Target, an SgcJ/EcaC family oxidoreductase from an Actinomycetes bacterium: MVSPEQVQHVVDAYVAGTNAEERAAVLALFRPDAVWHDPVGQPPHVGHEGIGAFWDQVHALAERIELVPGDVIVAGNEAAMVFKIHTVVGGTSMEMDAVEIFEIGDDGRIVTLKAYWDMSRARTRPERG

Starting binder, a 63-residue minibinder: SDLDRFKRVLRRRIRRLLDQGNKGRETLYEILDYLDSIDEDDDDDEIGRKLFYAFYKLTNIPQ

Folding the sequences together gives this model.
């Protein structure tokens, strides 16, 4: 019952909220029992408590996080977003290509978020200058 | 160096979590050992990837 427009809106809000460092806004996009796999294959972050803890850990370490969306393909109640993530820690930046798969429930909230990335493809460099 | 600063950011966070009794204690020590094992003779790009691997391991510590 969720529309493609609702799915797209959730993806856009996730990106905007992450880039604006709006913790509460991003958490509100997730169901209270949602599951965020990041990356897929590792123990997931479960519910607002687990997802919030993950958010807090990332933002305590990184001085900058920026998601740069590329293609977003909506199919049914799901979307696949190809994007780049820029992360700065201790003056060193990383650029990583990634894919996230969003599954949206009937209430318009994220049920599952799965992040796919491979550290061997990361590019790093000093951020200064 | 930026690489040294990266290590200090992570070590400081790990030590704080250990002092607070974080339940991921074993993994936190493994990350510290990993940081110490990074070969400074590797090229800068490889060192950077190893440091970001440690960063990601740390962000996934059970709470």
């Amino acid at each position: 019952m969720v529309s493609p427009e609702q799915v797209q809106h959730v993806v856009d809000a996730y990106v905007a909220g992450t880039n604006a460092e709006e913790r509460a806004a991003v958490l509100a996009l997730f169901r209270p029992d949602a599951v965020w796999h990041d990356p897929v294959g590792q123990p997931p972050h479960v519910g607002h408590e687990g997802i919030g803890a993950f958010w807090d850990q990332v933002h305590a370490l990184a001085e900058r996080i920026e998601l740069v969306p590329g293609d977003v393909i909506v199919a049914g109640n799901e979307a696949a977003m190809v994007f780049k993530i820029h992360t700065v820690v201790g003056g060193t930046s990383m650029e990583m290509d990634a894919v996230e798969i969003f599954e949206i429930g009937d209430d318009g909230r994220i049920v599952t978020l799965k992040a796919y990335w491979d550290m061997s493809r990361a590019r790093t460099r000093p951020e200064r200058g | 160096s930026d690489l040294d600063r990266f290590k200090r950011v992570l070590r400081r966070r790990i030590r704080r979590l250990l002092d607070q009794g974080n339940k991921g204690r074993e993994t936190l020590y493994e990350i510290l050992d990993y940081l110490d094992s990074i070969d400074e003779d590797d090229d800068d790009d490889e060192i950077g990837r190893k440091l970001f691997y440690a960063f990601y391991k740390l962000t996934n510590i059970p709470q």

The target's site includes a helical stretch from A53 to L61, strands bearing T87, V89, M94 and T124, and nearby loops. The binder faces it mainly with helices 1 and 3. Every structure and outcome here is computed rather than measured.

## Candidate 1

What binding outcome is expected for L10V+R49K relative to the starting binder?

Prediction: Likely much impaired. On binder helix 3, R49 lies against target S120 and A122 and hydrogen-bonds to the A122 backbone, whereas lysine only grazes A122. Arginine's broader, donor-rich tip may suit this backbone better, though L10V also trims a marginal helix 1 contact.

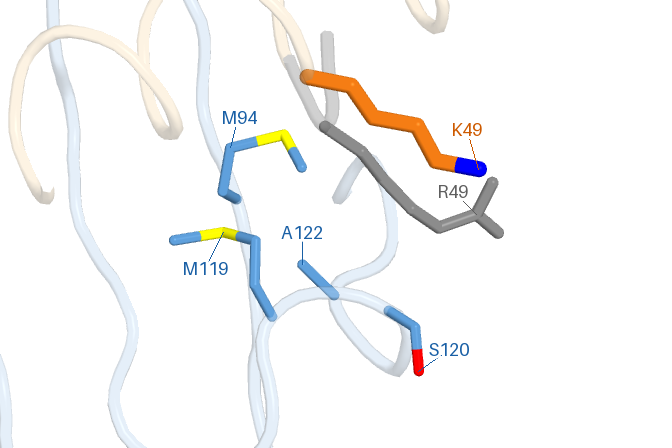
R49K beside target M119, S120 and A122, with the old side chain gray, the new one orange and target residues blue. Throughout, dashed lines are the polar contacts of just the one model drawn; the text goes by what most predictions agree on, which may be fewer bonds.

## Candidate 2

Is D2L+F55Y expected to keep, gain or lose binding?

Prediction: Likely to keep it. Near the binder's N-terminus, L2 trades target G91 for P126. On helix 3, Y55 gives up packing against target A62 and T87 but hydrogen-bonds to the V58 backbone. Gains and losses may cancel, and the starting binder remains the running best.

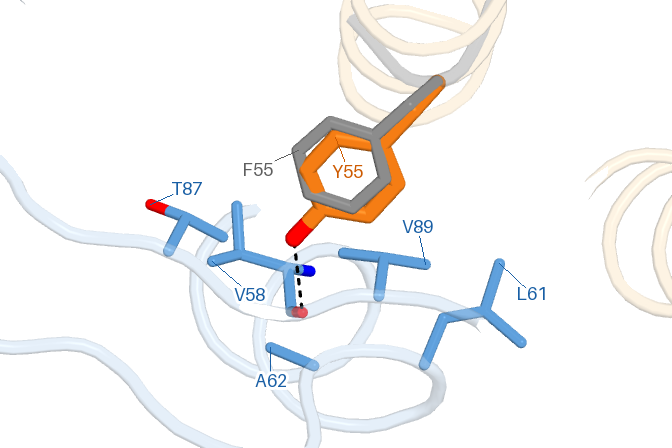
F55Y with target V58, L61, A62, T87 and V89.

## Candidate 3

Would one anticipate R13M+R49E to bind better or less well than the running best?

Prediction: Far weaker binding is anticipated. The binder's arginines hydrogen-bond to target Q57 and the A122 backbone, and neither replacement can donate in the same way. The model cannot place this variant reliably, so new contacts offer no explanation.

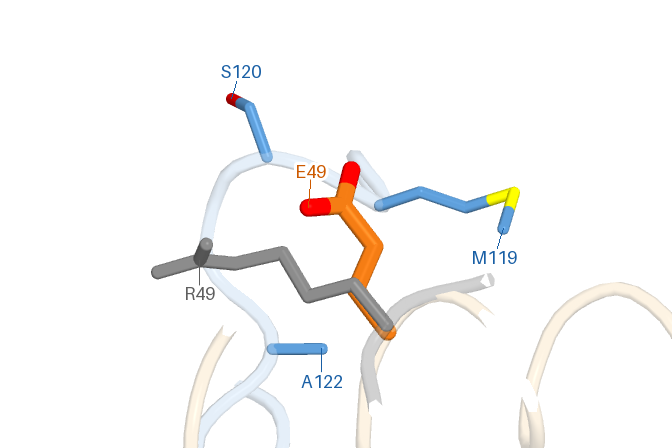
R49E with target M119, S120 and A122.

## Candidate 4

If you tried T59N+Q63F, what would you anticipate for binding?

Prediction: A decline. Binder T59 rests against target F54, Q57 and V58; asparagine loses Q57 and, being more polar, may suit that greasy patch less. At the binder's tail, F63 simply keeps the contact with target A53.

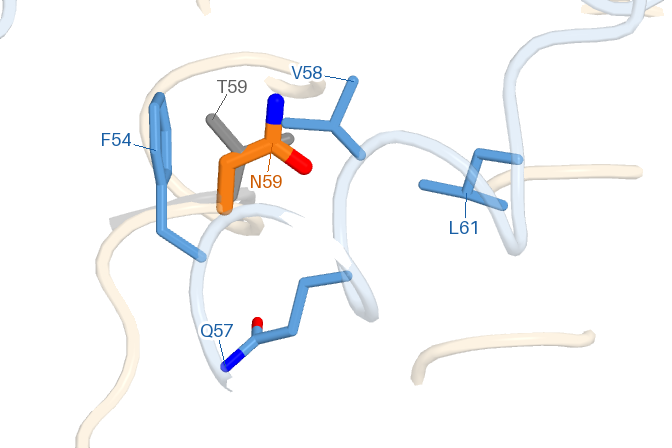
T59N with target F54, Q57, V58 and L61.

## Candidate 5

With R49H+F52A in the binder, would the complex be more or less stable?

Prediction: Less stable. From helix 3, F52 spans target T87, V89, T92, S93, M94, M119 and T124, while alanine reaches only A122. H49 lacks arginine's backbone hydrogen bond, and binder D45 loses its bonds to target T124. Either shorter side chain could be responsible.

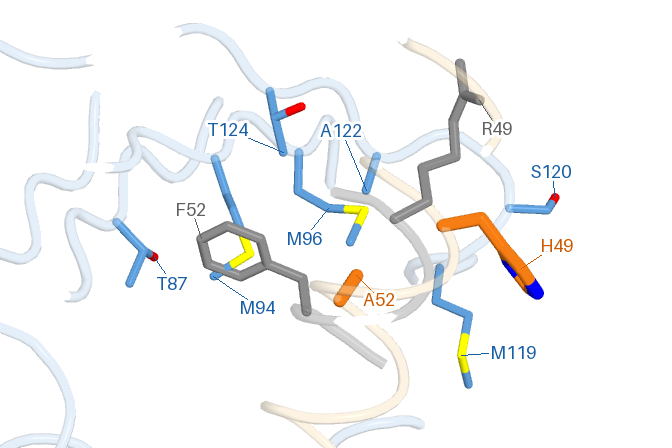
R49H+F52A with target T87, M94, M119, S120, A122 and T124.

## Candidate 6

How is L3Y+Y53W expected to bind relative to the running best?

Prediction: Likely better. Binder L3 only brushes target T92, but Y3 settles against P126, and aromatic rings often stack well on proline. On helix 3, W53 turns a faint contact with target M119 into packing against W117 and M119. Binder R5 also gains a salt bridge to target E127. Both mutations carry forward in the new running best.

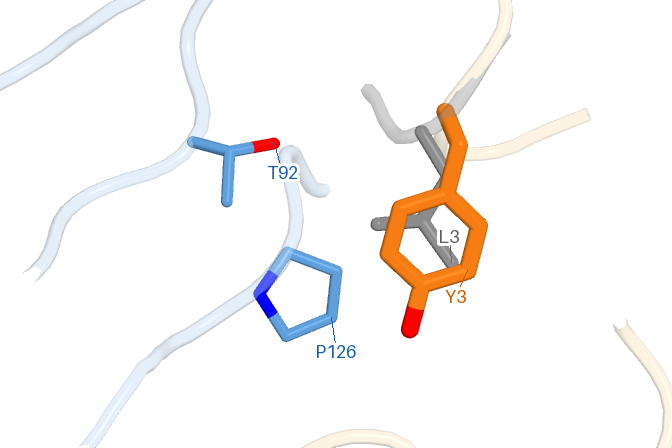
L3Y with target T92 and P126.

## Candidate 7

Should R13A+F52P keep, gain or lose binding?

Prediction: Likely to lose a great deal. Binder A13 scarcely reaches target L61, where arginine packs. P52 lets go of target T87, V89, T92, S93 and M119, and proline, lacking a backbone NH, may also distort helix 3.

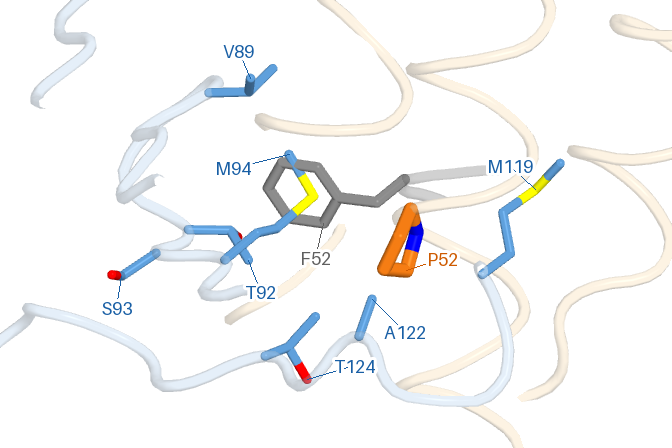
F52P with target V89, T92, M94, M119, A122 and T124.

## Candidate 8

Would one anticipate stronger or weaker binding from R5D+F6Y?

Prediction: Much weaker binding. On binder helix 1, R5 forms salt bridges with target E63 and E127; aspartate forfeits both and probably repels these acids. Y6 retains phenylalanine's contacts with target V89 and T92, making charge the likelier cause, though the added hydroxyl may contribute.

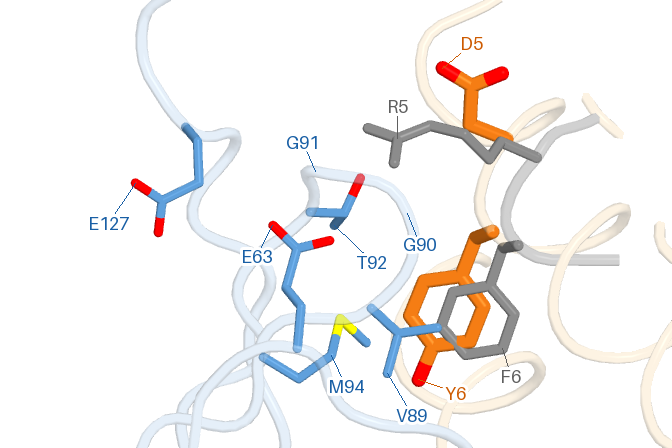
R5D+F6Y with target E63, V89, G90, T92 and E127.

## Candidate 9

If you tried Y3N+L58V, what binding outcome would you anticipate?

Prediction: A decline. Binder N3 exchanges ring packing on target P126 for hydrogen bonds to T92, and binder R5 loses both salt bridges. V58 on binder helix 3 still meets target L61. The new hydrogen bonds seem not to repay the losses.

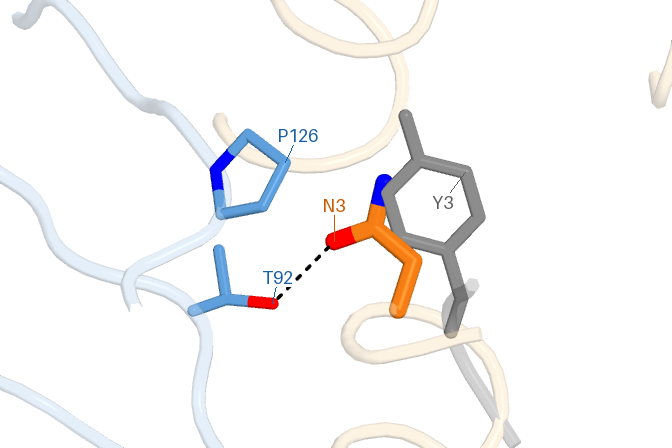
Y3N with target T92 and P126.

## Candidate 10

Would D45Y+F52H make the complex more or less stable?

Prediction: Far less stable. On binder helix 3, D45 hydrogen-bonds to both the side chain and backbone of target T124, while tyrosine finds no lasting partner. The smaller, more polar H52 keeps target M94 and M119 but leaves T87, V89, T92 and S93. Both losses plausibly matter.

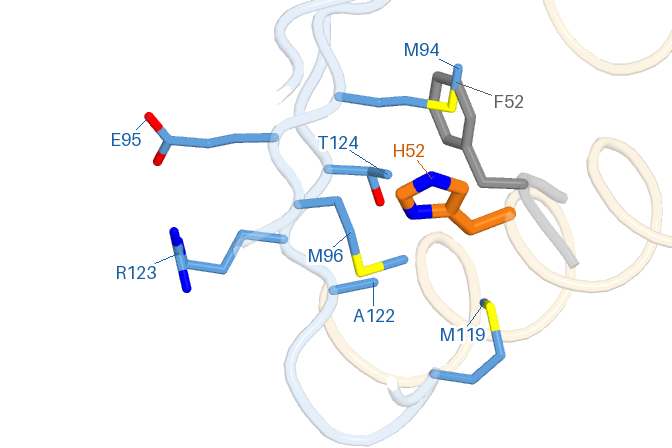
F52H with target M94, M119, A122 and T124.

## Candidate 11

What is the expected binding outcome of R5E+Y56L against the running best?

Prediction: Likely impaired. Like aspartate, binder E5 cannot pair with target E63 and E127. On helix 3, Y56 covers target M94, W117 and M119, but leucine holds only W117. Charge mismatch and reduced nonpolar cover may each contribute.

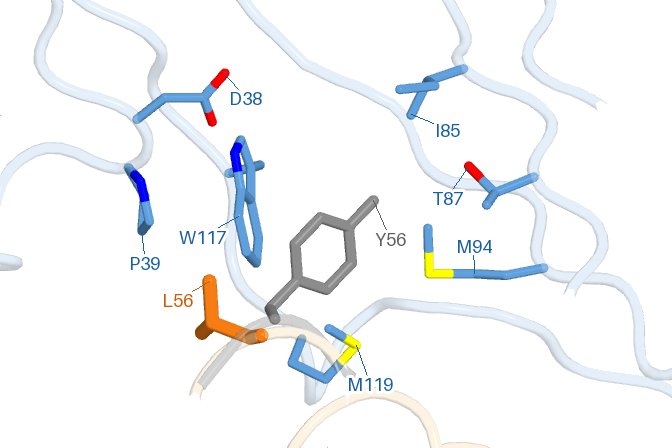
Y56L with target P39, M94, W117 and M119.

## Candidate 12

Is D2P+N60Q expected to keep, gain or lose binding?

Prediction: Likely to gain binding. Binder D2 only skims target T92 and P126, whereas proline packs against P126 and may stiffen the N-terminus. On helix 3, Q60 preserves asparagine's hydrogen bond to target H45 with a longer arm. The contacts change little and cannot apportion the credit. Both mutations join the running best.

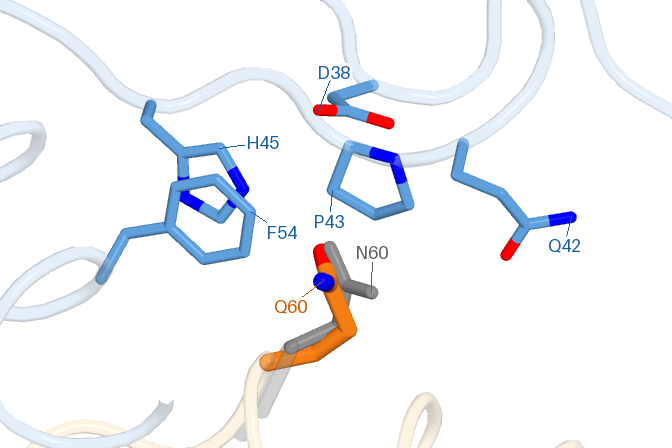
N60Q with target Q42, P43, H45 and F54.

## Candidate 13

Would one anticipate F6L+Q60E to bind better or less well than the running best?

Prediction: Weaker binding is anticipated. Binder L6 keeps target V89 and T92 and adds G90, though binder V9 slips off target L61. E60 loses the hydrogen bond to target H45, hinting that a neutral amide suits this spot better than a carboxylate.

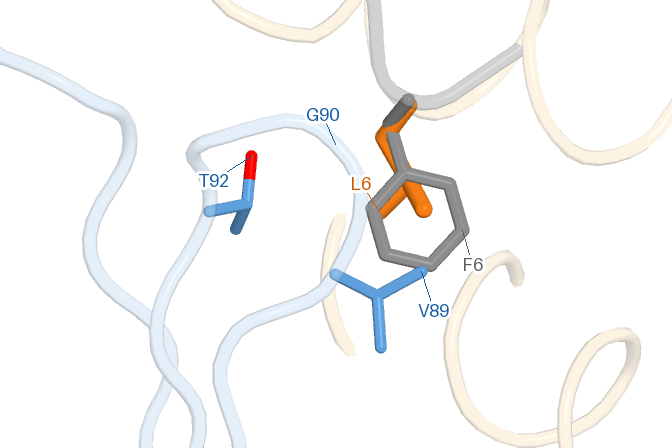
F6L with target V89, G90 and T92.

## Candidate 14

If you tried F52I+W53N, what would you anticipate for binding?

Prediction: A decline. Binder I52 shifts from target T87, V89, T92 and S93 toward A122 and T124, and binder D45 loses its bonds to T124. In the running best, W53 now only brushes target M119, as does N53, so the contacts point more toward position 52.

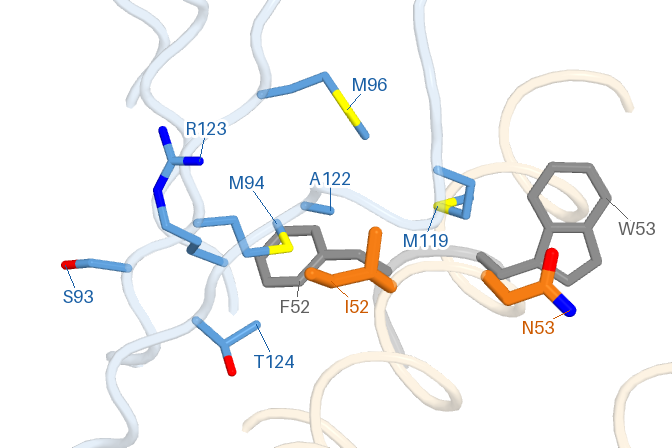
F52I+W53N with target S93, M94, M119, A122 and T124.

## Candidate 15

If L32E+F52I went into the binder, would the complex be more or less stable?

Prediction: Less stable. Position 32, on binder helix 2, makes no lasting target contact with either residue, although a charge there could disturb the fold. I52 again retreats from target T87 and V89, suggesting that branched isoleucine cannot match the ring's reach.

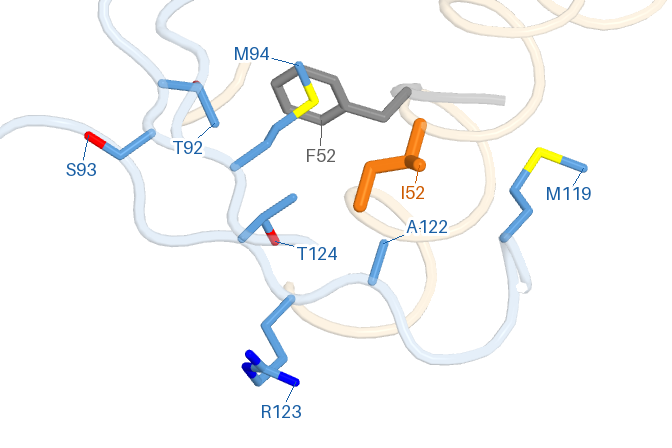
F52I with target T92, S93, M94, M119, A122 and T124.

## Candidate 16

How is D45F+F52I expected to bind relative to the running best?

Prediction: Likely worse. Binder F45, like tyrosine earlier, gives up the hydrogen bonds to target T124 and finds no replacement. I52 shifts as before. Its decline alongside three different partners implicates isoleucine, though it is never tried alone.

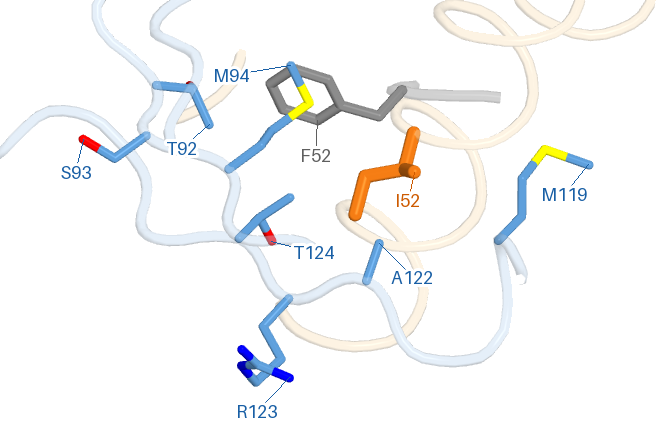
F52I with target S93, M94, M119, R123 and T124.

## Candidate 17

Should R5G+F55L keep, gain or lose binding?

Prediction: Likely to lose binding. Binder G5 gives up both salt bridges without adding a negative charge, and glycine may loosen helix 1. L55 keeps target L61 and V89 but drops A62 and T87. Y55 drops the same pair with no overall decline, but it adds a hydrogen bond that leucine's side chain cannot.

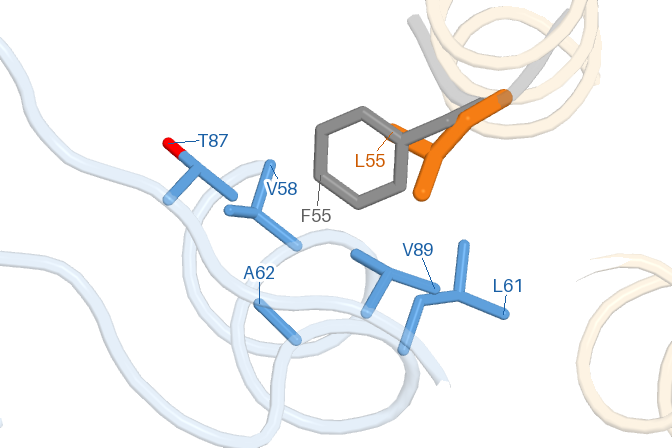
F55L with target L61, A62, T87 and V89.

## What the predictions favor

The best design overall is candidate 12, carrying D2P+L3Y+Y53W+N60Q. Its modelled interface is confident, and it is predicted to bind far better than the starting binder.

Final sequence: SPYDRFKRVLRRRIRRLLDQGNKGRETLYEILDYLDSIDEDDDDDEIGRKLFWAFYKLTQIPQ

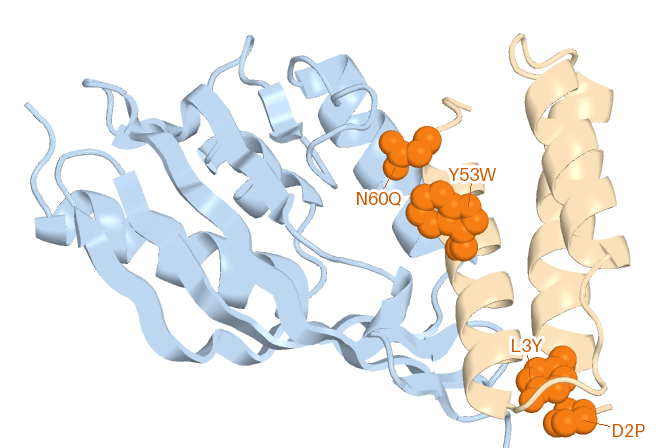
The whole final complex, with the target pale blue, the binder pale orange and side chains that differ from the start as orange spheres.

Mutations come in pairs throughout, so each preference is an inference. The predictions favor an aromatic center on binder helix 3: F52 across the target surface from T87 to M94 and M119, F55 (or perhaps tyrosine) against L61 and V89, and Y56 against W117. On helix 1, F6 covers target V89 and T92, while binder P2 and Y3 both rest on target P126. Binder W53 arrives with an improvement, but its own contact ends up faint.

Around that center, the predictions favor specific polar partners: binder R5 for target E63 and E127, R13 for Q57, D45 for T124, R49 for the S120 and A122 backbone, and Q60 for H45. Binder T59 suits the patch at target F54 and V58.

They argue against acids at binder positions 5, 49 and 60, aromatic rings at 45, giving up the arginines, and smaller or helix-breaking residues at 52.